Client: The target is a glycosyltransferase family 1 protein from Portibacter, and the sequence may cover only one of its domains. The binder is a 67-residue minibinder.
Target sequence: MMNLKTWMYNRNRINFKSQHNKKSKHNLSQRIAFLVDGRKDSDLKIIETYVKKLQHLGKDITLLFLTDHTSPEQISFQAFNAKSFNWFYIPKSPVVIDFIKKDFDLIISFNTENIPELNAIMDLSNAQFKIGVIHDHSDLYDLVINPVKENSWKAYIKILEETLDQLCTPEYNHSSAELVM
Starting binder sequence: MEIIILIKNENWQITIYLEDDNEALFQLRYKFKDGSEIILIMRAPVKNEEEIREAIKEMQEILDKLQ

Modelled complex:
């Protein structure tokens, strides 16, 4: 069955999808989801800048934010609140249900706390690889990061990119083509 | 769950746990110079000892690239 390289960020699988979808100009095999605790006003500009960088590289980005707003459907971006779930943490909101049903190559969590709603979304979501910050339910992730600077997303993004670069080394594929991350 | 492999030094650790039904849990822990850490986690079926040795080799290759 699956060898170790499959779980470390399967560049060959992503490249295989791109070859089968030759009509795509932007290598849509890099479908990336951002799952964000938007209730905290920390460093959202850092996340926005990173999203724009990835979009400029042709990545297909889906964002989902947890908010304290009573009417999350009126926000200009995809958001949900606690009312988007029932008592058993089963999603009720179309925004959350649609997110969970999508297939992603990568989900990156921007959350440092043990939040049941975010844990449920991460557990139910379809992704090849899941990244998050260490907390009580870090077993939800394939790559767990404990950055030194917990109050800044810059260190988190730096570590996750450095790690992904090593997991998806060109030597594994031995191709002249550029590795697209 | 039973640990079947533990290899470590001051900056990294490879741990392999045997789980039910011939599945193993693979963990690679690495500490960067600034004190930041990563833990890479995977569950995969393991048929025999050769697959475990291949997994250790792969994890050691990642560690070499991370230094």
């Amino acid at each position: 069955m699956m060898n170790l390289k499959t779980w470390m960020y399967n560049r060959n699988r992503i490249n295989f999808k791109s070859q089968h979808n030759k009509k795509s100009k932007h290598n849509l095999s890099q479908r990336i989801a951002f799952l964000v605790d938007g209730r905290k006003d920390s460093d959202l500009k850092i996340i926005e800048t990173y999203v724009k960088k990835l979009q400029h590289l042709g990545k297909d980005i889906t964002l989902l934010f947890l908010t304290d707003h009573t009417s999350p459907e009126q926000i200009s971006f995809q958001a949900f609140n606690a009312k988007s779930f029932n008592w058993f943490y089963i999603p009720k909101s179309p925004v959350v249900i649609d997110f969970i049903k999508k297939d992603f190559d990568l989900i990156i969590s921007f959350n440092t706390e043990n939040i049941p709603e975010l844990n449920a979304i991460m557990d139910l979501s379809n992704a090849q690889f899941k990244i998050g910050v260490i907390h009580d339910h870090s077993d939800l992730y394939d790559l767990v990061i404990n950055p030194v600077k917990e109050n800044s997303w810059k260190a988190y993004i730096k570590i996750l990119e450095e790690t992904l670069d090593q997991l998806c080394t060109p030597e594994y594929n031995h191709s002249s083509a550029e590795l697209v991350m | 769950m039973e640990i079947i492999i533990l290899i470590k030094n001051e900056n990294w650790q490879i741990t392999i746990y045997l789980e039910d039904d011939n599945e193993a849990l693979f963990q690679l822990r690495y500490k960067f110079k600034d004190g930041s850490e990563i833990i890479l986690i995977m569950r995969a079926p393991v048929k025999n000892e050769e697959e475990i040795r291949e997994a250790i080799k792969e994890m050691q290759e990642i560690l070499d690239k991370l230094q």
How does the starting design sit on the target?

Consultant: Strand 4 of the binder lies along a target strand and extends its sheet. The backbones of binder residues Glu37, Ile39 and Ile41 hydrogen-bond with the backbones of target residues Asn146, Val144 and Asp142. Between them, binder Ile38 packs against target Leu143 and Thr163, and Leu40 fills a greasy patch made by target Trp7, Phe129 and Leu167. Met42 also leans on Trp7. At the start of the strand, the side chain of Ser36 hydrogen-bonds to the backbone of target Val148, while Phe32, on strand 3, rests on target Ile159. The binder's helix adds a second, looser contact through Ala55, Glu58, Ile62, Lys65 and Leu66.

Client: How far can I trust what you say about each substitution?

Consultant: Every verdict here is a structure prediction model's opinion of the interface, and nothing has been measured at the bench. Whether any of these designs really binds is unknown. Each trial is compared with the baseline, meaning the best design so far.

Client: Trial 1 is F32M, on strand 3. Does it leave the binding affinity of the binder intact?

Consultant: No, predicted affinity actually increases, and Met32 enters the baseline. Phe32 packs on target Ile159, and Met32 does the same after the pose shifts. Methionine is also hydrophobic, which probably explains why the contact survives. The contacts don't show why the design improves, since binder Leu40 even loses its packing on target Phe129.

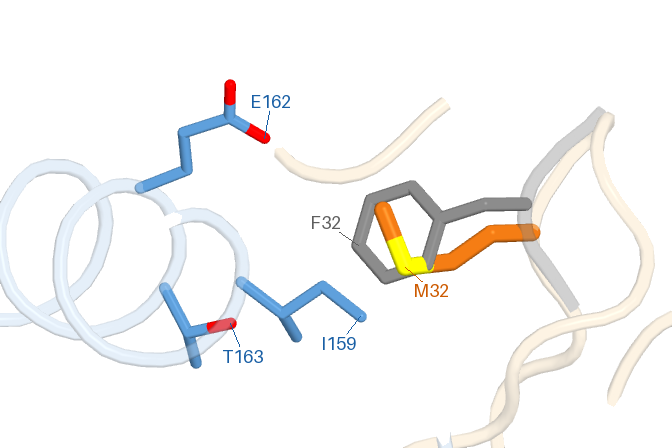
F32M in close-up, with the old side chain in gray, the new one in orange and target residues Ile159, Glu162 and Thr163 in blue. Here and below, any dashes link polar atoms that lie close in one sampled model; the text counts only contacts that most of the models share.

Client: Trial 2 is M42D, near the end of strand 4. Does it make the binder bind the target better?

Consultant: No, it is predicted to bind far worse, so the baseline keeps Met42. That methionine packs on target Trp7. With Asp42 the model can't settle on a dependable placement for the binder, so there are no new contacts to read. A likely reason is that a charged side chain is a poor replacement for a hydrophobic one beside a tryptophan.

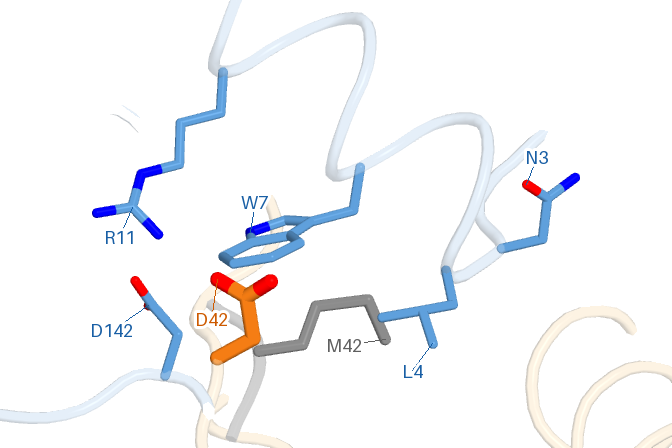
M42D in close-up, with the variant laid onto the earlier design's pose, near target residues Asn3, Leu4, Trp7, Arg11 and Asp142.

Client: Trial 3 is P45K, just past Met42 on the same strand. Does it reduce how well the binder holds onto the target?

Consultant: No, the predicted hold is about the same, and the baseline stays as it is. Pro45 only grazes target Met2, whereas Lys45 packs on target Met1. The pose moves a little, and binder Ala44 and Glu58 pick up packing on target Leu4 and Met8. These extra contacts are at the margin of the interface, which may be why they add so little.

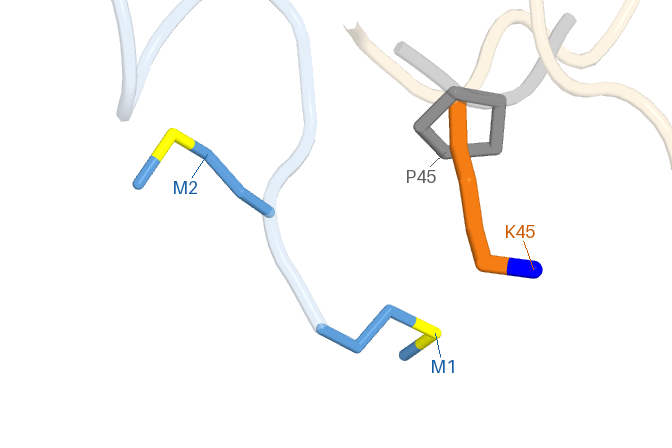
P45K in close-up, with target residues Met1 and Met2.

Client: Trial 4 is a pair, I41H/K65R, one substitution on strand 4 and one on the helix. Predict the consequence for target engagement.

Consultant: Probably stronger engagement, and both substitutions join the baseline. Ile41 contributes only its backbone pairing with target Asp142. His41 keeps that pairing, packs on target Asp139, and uses its side chain to hydrogen-bond to the backbone of Tyr141. That fits a polar side chain better than a purely greasy one. On the helix, Lys65 lightly touches target Gln166 and Thr169. Arg65 instead hydrogen-bonds to the backbone of target Leu167, though it sits close to target Arg11, which carries the same charge. The pair arrives together, so this trial can't divide the credit.

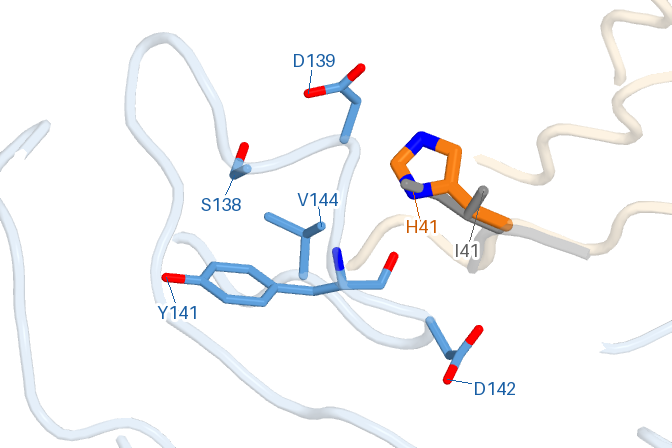
I41H, from the pair I41H/K65R, with target residues Ser138, Asp139, Tyr141, Asp142 and Val144.

Client: Trial 5 is another pair, I38L/L66H, in the middle of strand 4 and near the end of the helix. Does it leave the binding affinity of the binder intact?

Consultant: No, predicted affinity drops sharply, and the baseline is unchanged. Ile38 packs on target Leu143, but Leu38 makes only light contact with Val144, Ile145, Ile159 and Thr163. Leu66, which brushes target Thr163 and Gln166, becomes His66 and packs on target Asn3 in a shifted pose. Losing the firm Leu143 contact may well matter, but the two substitutions can't be separated here.

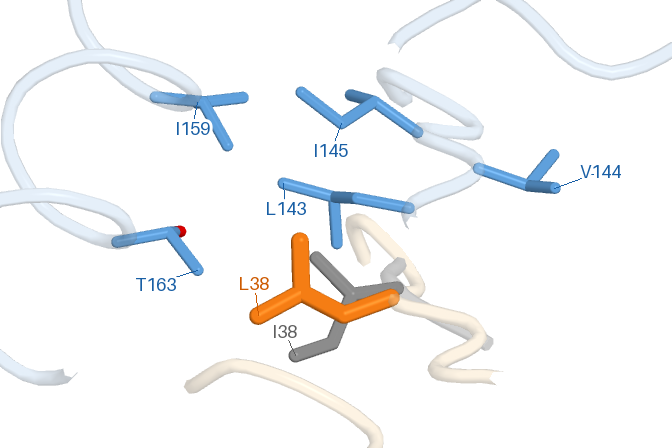
I38L, from the pair I38L/L66H, with target residues Leu143, Val144, Ile145, Ile159 and Thr163.

Client: Trial 6 is E58T/L66F, with both substitutions on the helix. Does the binder bind the target better?

Consultant: No, predicted binding stays about the same, so neither substitution is kept. Glu58 has slight contact with target Leu4 and Met8, and Thr58 packs on Met8. Leu66 touches Thr163 and Gln166 only lightly, while the larger Phe66 packs on both. The helix seems to tolerate a big hydrophobic side chain at position 66, but the fuller contact brings no predicted gain.

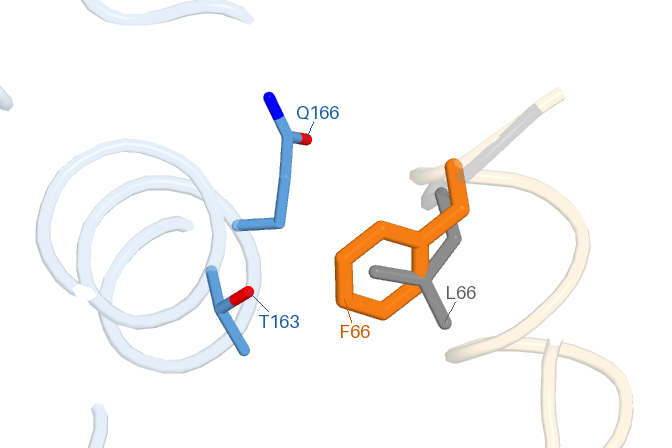
L66F, from the pair E58T/L66F, with target residues Thr163 and Gln166.

Client: Trial 7 is R65K, which puts lysine back on the helix. Does it reduce how well the binder holds onto the target?

Consultant: No, the predicted hold is essentially unaffected, and Arg65 remains in the baseline. Arg65 hydrogen-bonds to the backbone of target Leu167 while crowding the like-charged Arg11. Lys65 does neither and just skims Gln166 and Leu167, so the two effects may cancel. This also suggests that His41 accounts for more of trial 4's gain than Arg65 does.

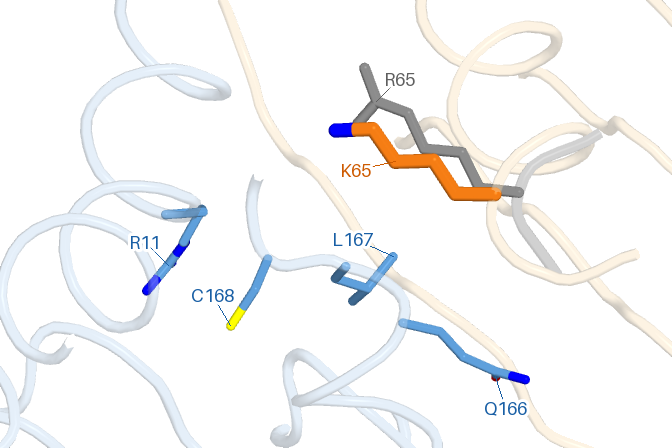
R65K in close-up, with target residues Arg11, Gln166, Leu167 and Cys168.

Client: Trial 8 is E37G/R43Y, with both substitutions on strand 4. Predict the consequence for target engagement.

Consultant: Probably much weaker engagement, and the baseline stands. Gly37 keeps the backbone pairing with target Asn146 that Glu37 makes. Arg43 lightly touches target Met2 and Asp139, while Tyr43 finds no lasting contact. The pose shifts, and binder Ala44 loses its packing on target Asn3. Removing a positive charge near Asp139 is a plausible part of the cost, but the pair leaves the blame unassigned.

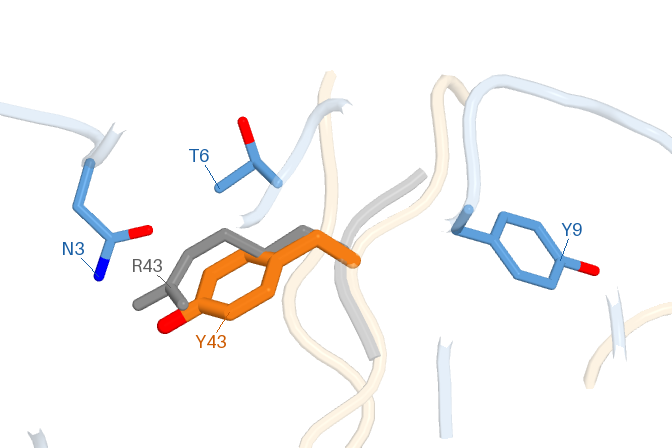
R43Y, from the pair E37G/R43Y, with the old binder laid onto the new pose, near target residues Asn3, Thr6 and Tyr9.

Client: Trial 9 is M42D again, now on a baseline that also carries His41 and Arg65. Does it leave the binding affinity of the binder intact?

Consultant: No, predicted affinity increases this time, and Asp42 joins the baseline. Met42 packs on target Leu4 and Trp7, and Asp42 holds on to nothing in particular. The contacts don't explain the gain. The same substitution fails badly in trial 2, so its effect seems to depend on the rest of the design.

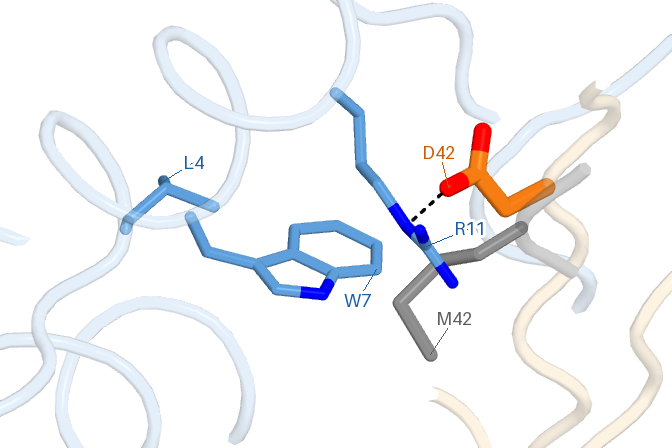
M42D on the later baseline, with target residues Leu4, Trp7 and Arg11.

Client: Trial 10 is S36L, at the start of strand 4. Does it make the binder bind the target better?

Consultant: No, it is predicted to bind far worse, and Ser36 stays. That serine packs on target Pro147, and its side chain hydrogen-bonds to the backbone of Val148. With Leu36 the model finds no placement it trusts. Leucine is larger and its side chain can't hydrogen-bond, which probably explains the loss.

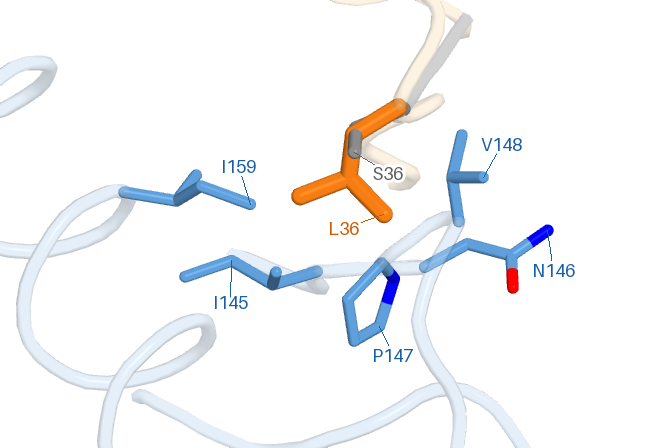
S36L in close-up, with the variant laid onto the earlier design's pose, near target residues Ile145, Asn146, Pro147, Val148 and Ile159.

Client: Trial 11 is E58R, on the helix. Does it reduce how well the binder holds onto the target?

Consultant: Yes, the predicted hold is reduced, so Glu58 stays. Glu58 has only a faint contact with target Met2, and Arg58 has no stable one in a shifted pose. A positive charge near target Arg11 may be unwelcome.

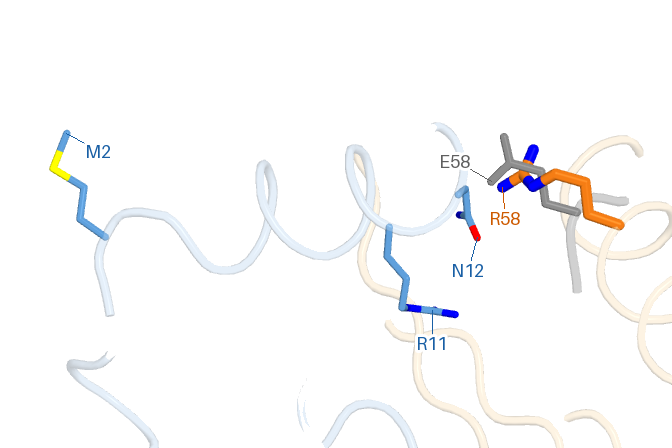
E58R in close-up, with target residues Met2, Arg11 and Asn12.

Client: Trial 12 is H41R, on strand 4. Predict the consequence for target engagement.

Consultant: Probably weaker engagement, and His41 stays. Arg41 keeps the backbone pairing with target Asp142 but loses the packing on Asp139 and the side-chain hydrogen bond to the backbone of Tyr141. Nearby, binder Arg43 loses its salt bridge and hydrogen bond with Asp139, and Arg65 lets go of Leu167. Binder Ile62 gains packing on Leu167, which evidently doesn't compensate. Arginine is polar too, so polarity alone doesn't seem to be enough here.

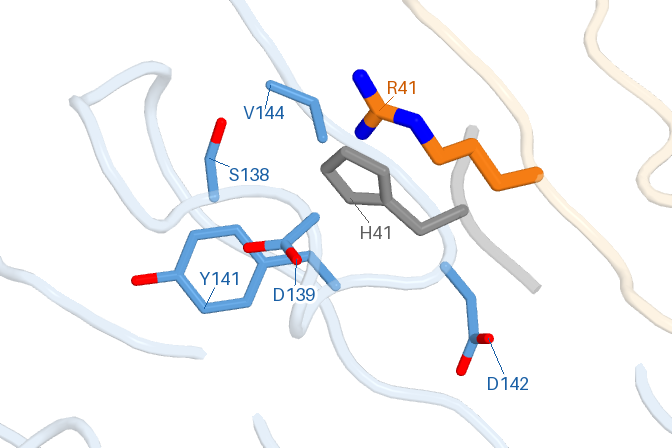
H41R in close-up, with target residues Ser138, Asp139, Tyr141, Asp142 and Val144.

Client: Trial 13 is W12Q, on strand 2. Does it leave the binding affinity of the binder intact?

Consultant: No, predicted affinity drops, and Trp12 stays. Neither Trp12 nor Gln12 has a steady contact with the target. The one recorded change is that binder Arg43 loses its hydrogen bond to the backbone of Asp139, and how position 12 causes that is unclear.

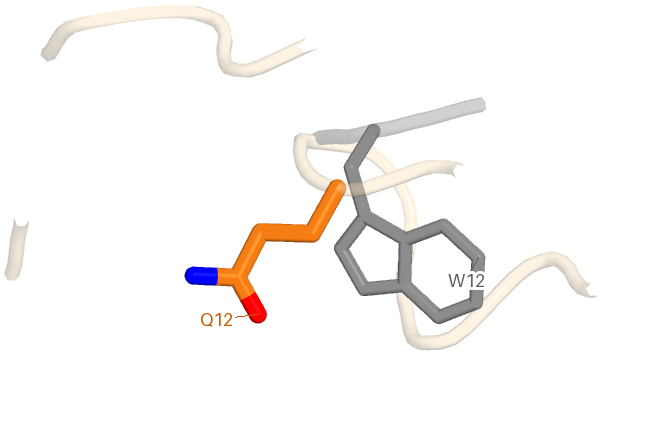
W12Q in close-up, with no target residue close enough to be drawn.

Client: Trial 14 is S36D, at the serine from trial 10. Does it make the binder bind the target better?

Consultant: No, it is predicted to bind far worse, and the baseline is unchanged. Asp36 loses the contacts with Pro147 and Val148, and the pose shifts. Binder Met32 comes off Ile159 and Leu66 comes off Gln166, while Leu40 and Ile62 gain packing on Leu4 and Met8. Aspartate is polar but charged, so this spot probably prefers a neutral side chain.

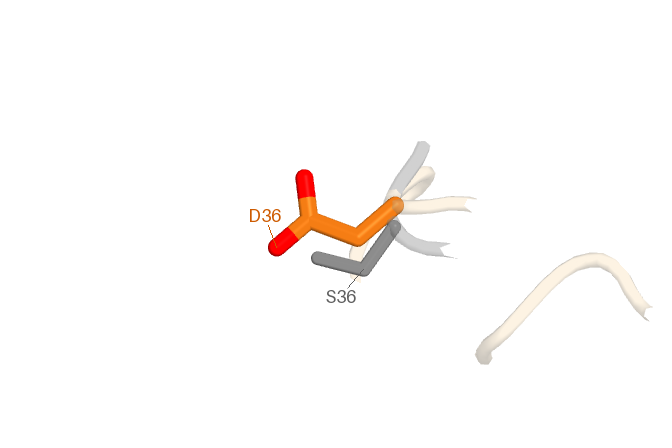
S36D in close-up, with the old binder laid onto the new pose and no target residue close enough to be drawn.

Client: Trial 15 is M1E, at the very start of the binder. Does it reduce how well the binder holds onto the target?

Consultant: No, the predicted hold is about the same, and Met1 stays. Neither side chain has a steady contact with the target. Binder Arg65 gains a hydrogen bond to the backbone of Thr169, with no visible benefit overall.

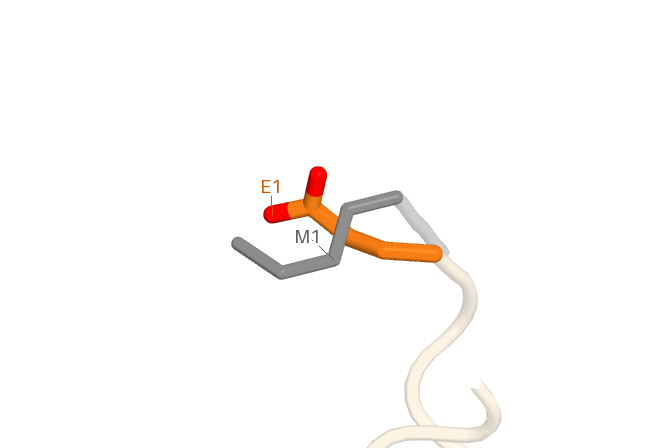
M1E in close-up, with no target residue close enough to be drawn.

Client: Which design comes out best overall?

Consultant: The baseline from trial 9, which carries F32M/I41H/M42D/K65R. It is predicted to bind far better than the starting design, with a confidently modelled interface.
Final binder sequence: MEIIILIKNENWQITIYLEDDNEALFQLRYKMKDGSEIILHDRAPVKNEEEIREAIKEMQEILDRLQ

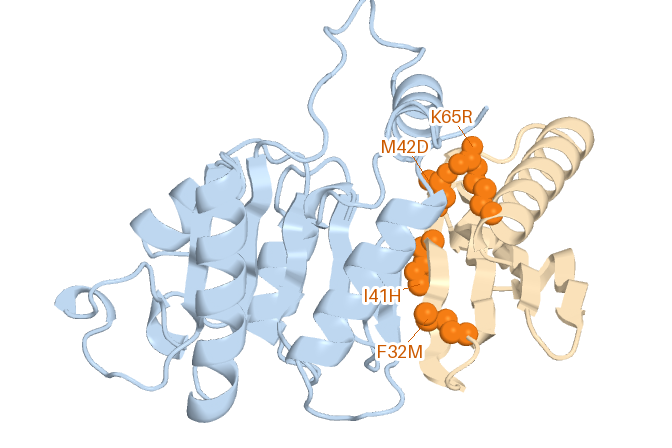
The whole final complex, with the target in pale blue, the binder in pale orange and the side chains that differ from the start as orange spheres.

Client: So what does this target want from a binder?

Consultant: The predictions favor an edge strand that pairs with target residues 142 to 146, as the backbones of binder residues 37, 39 and 41 do. Position 36 wants a small, neutral, polar side chain: serine reaches Val148, and both leucine and aspartate fail badly. Position 38 appears to suit isoleucine against Leu143, though its leucine variant is tested only alongside L66H. Leu40 fills the greasy patch around Trp7, Leu143 and Leu167, and is never varied.

Position 41 favors histidine beside Asp139 and Tyr141 over arginine, and probably over isoleucine. Arg43 forms a salt bridge with Asp139 in the final model and looks worth keeping, although R43Y is tried only together with E37G. Position 32 favors methionine over phenylalanine against Ile159. Position 42 depends on context, so aspartate there should be retested whenever its surroundings change.

The helix is more forgiving. Position 65 accepts lysine or arginine, and position 66 seems to accept leucine or phenylalanine, but arginine at position 58 is best avoided. Trp12 is worth keeping even though it doesn't touch the target. Added contacts at the margins, as in P45K, are not a reliable sign of stronger predicted binding.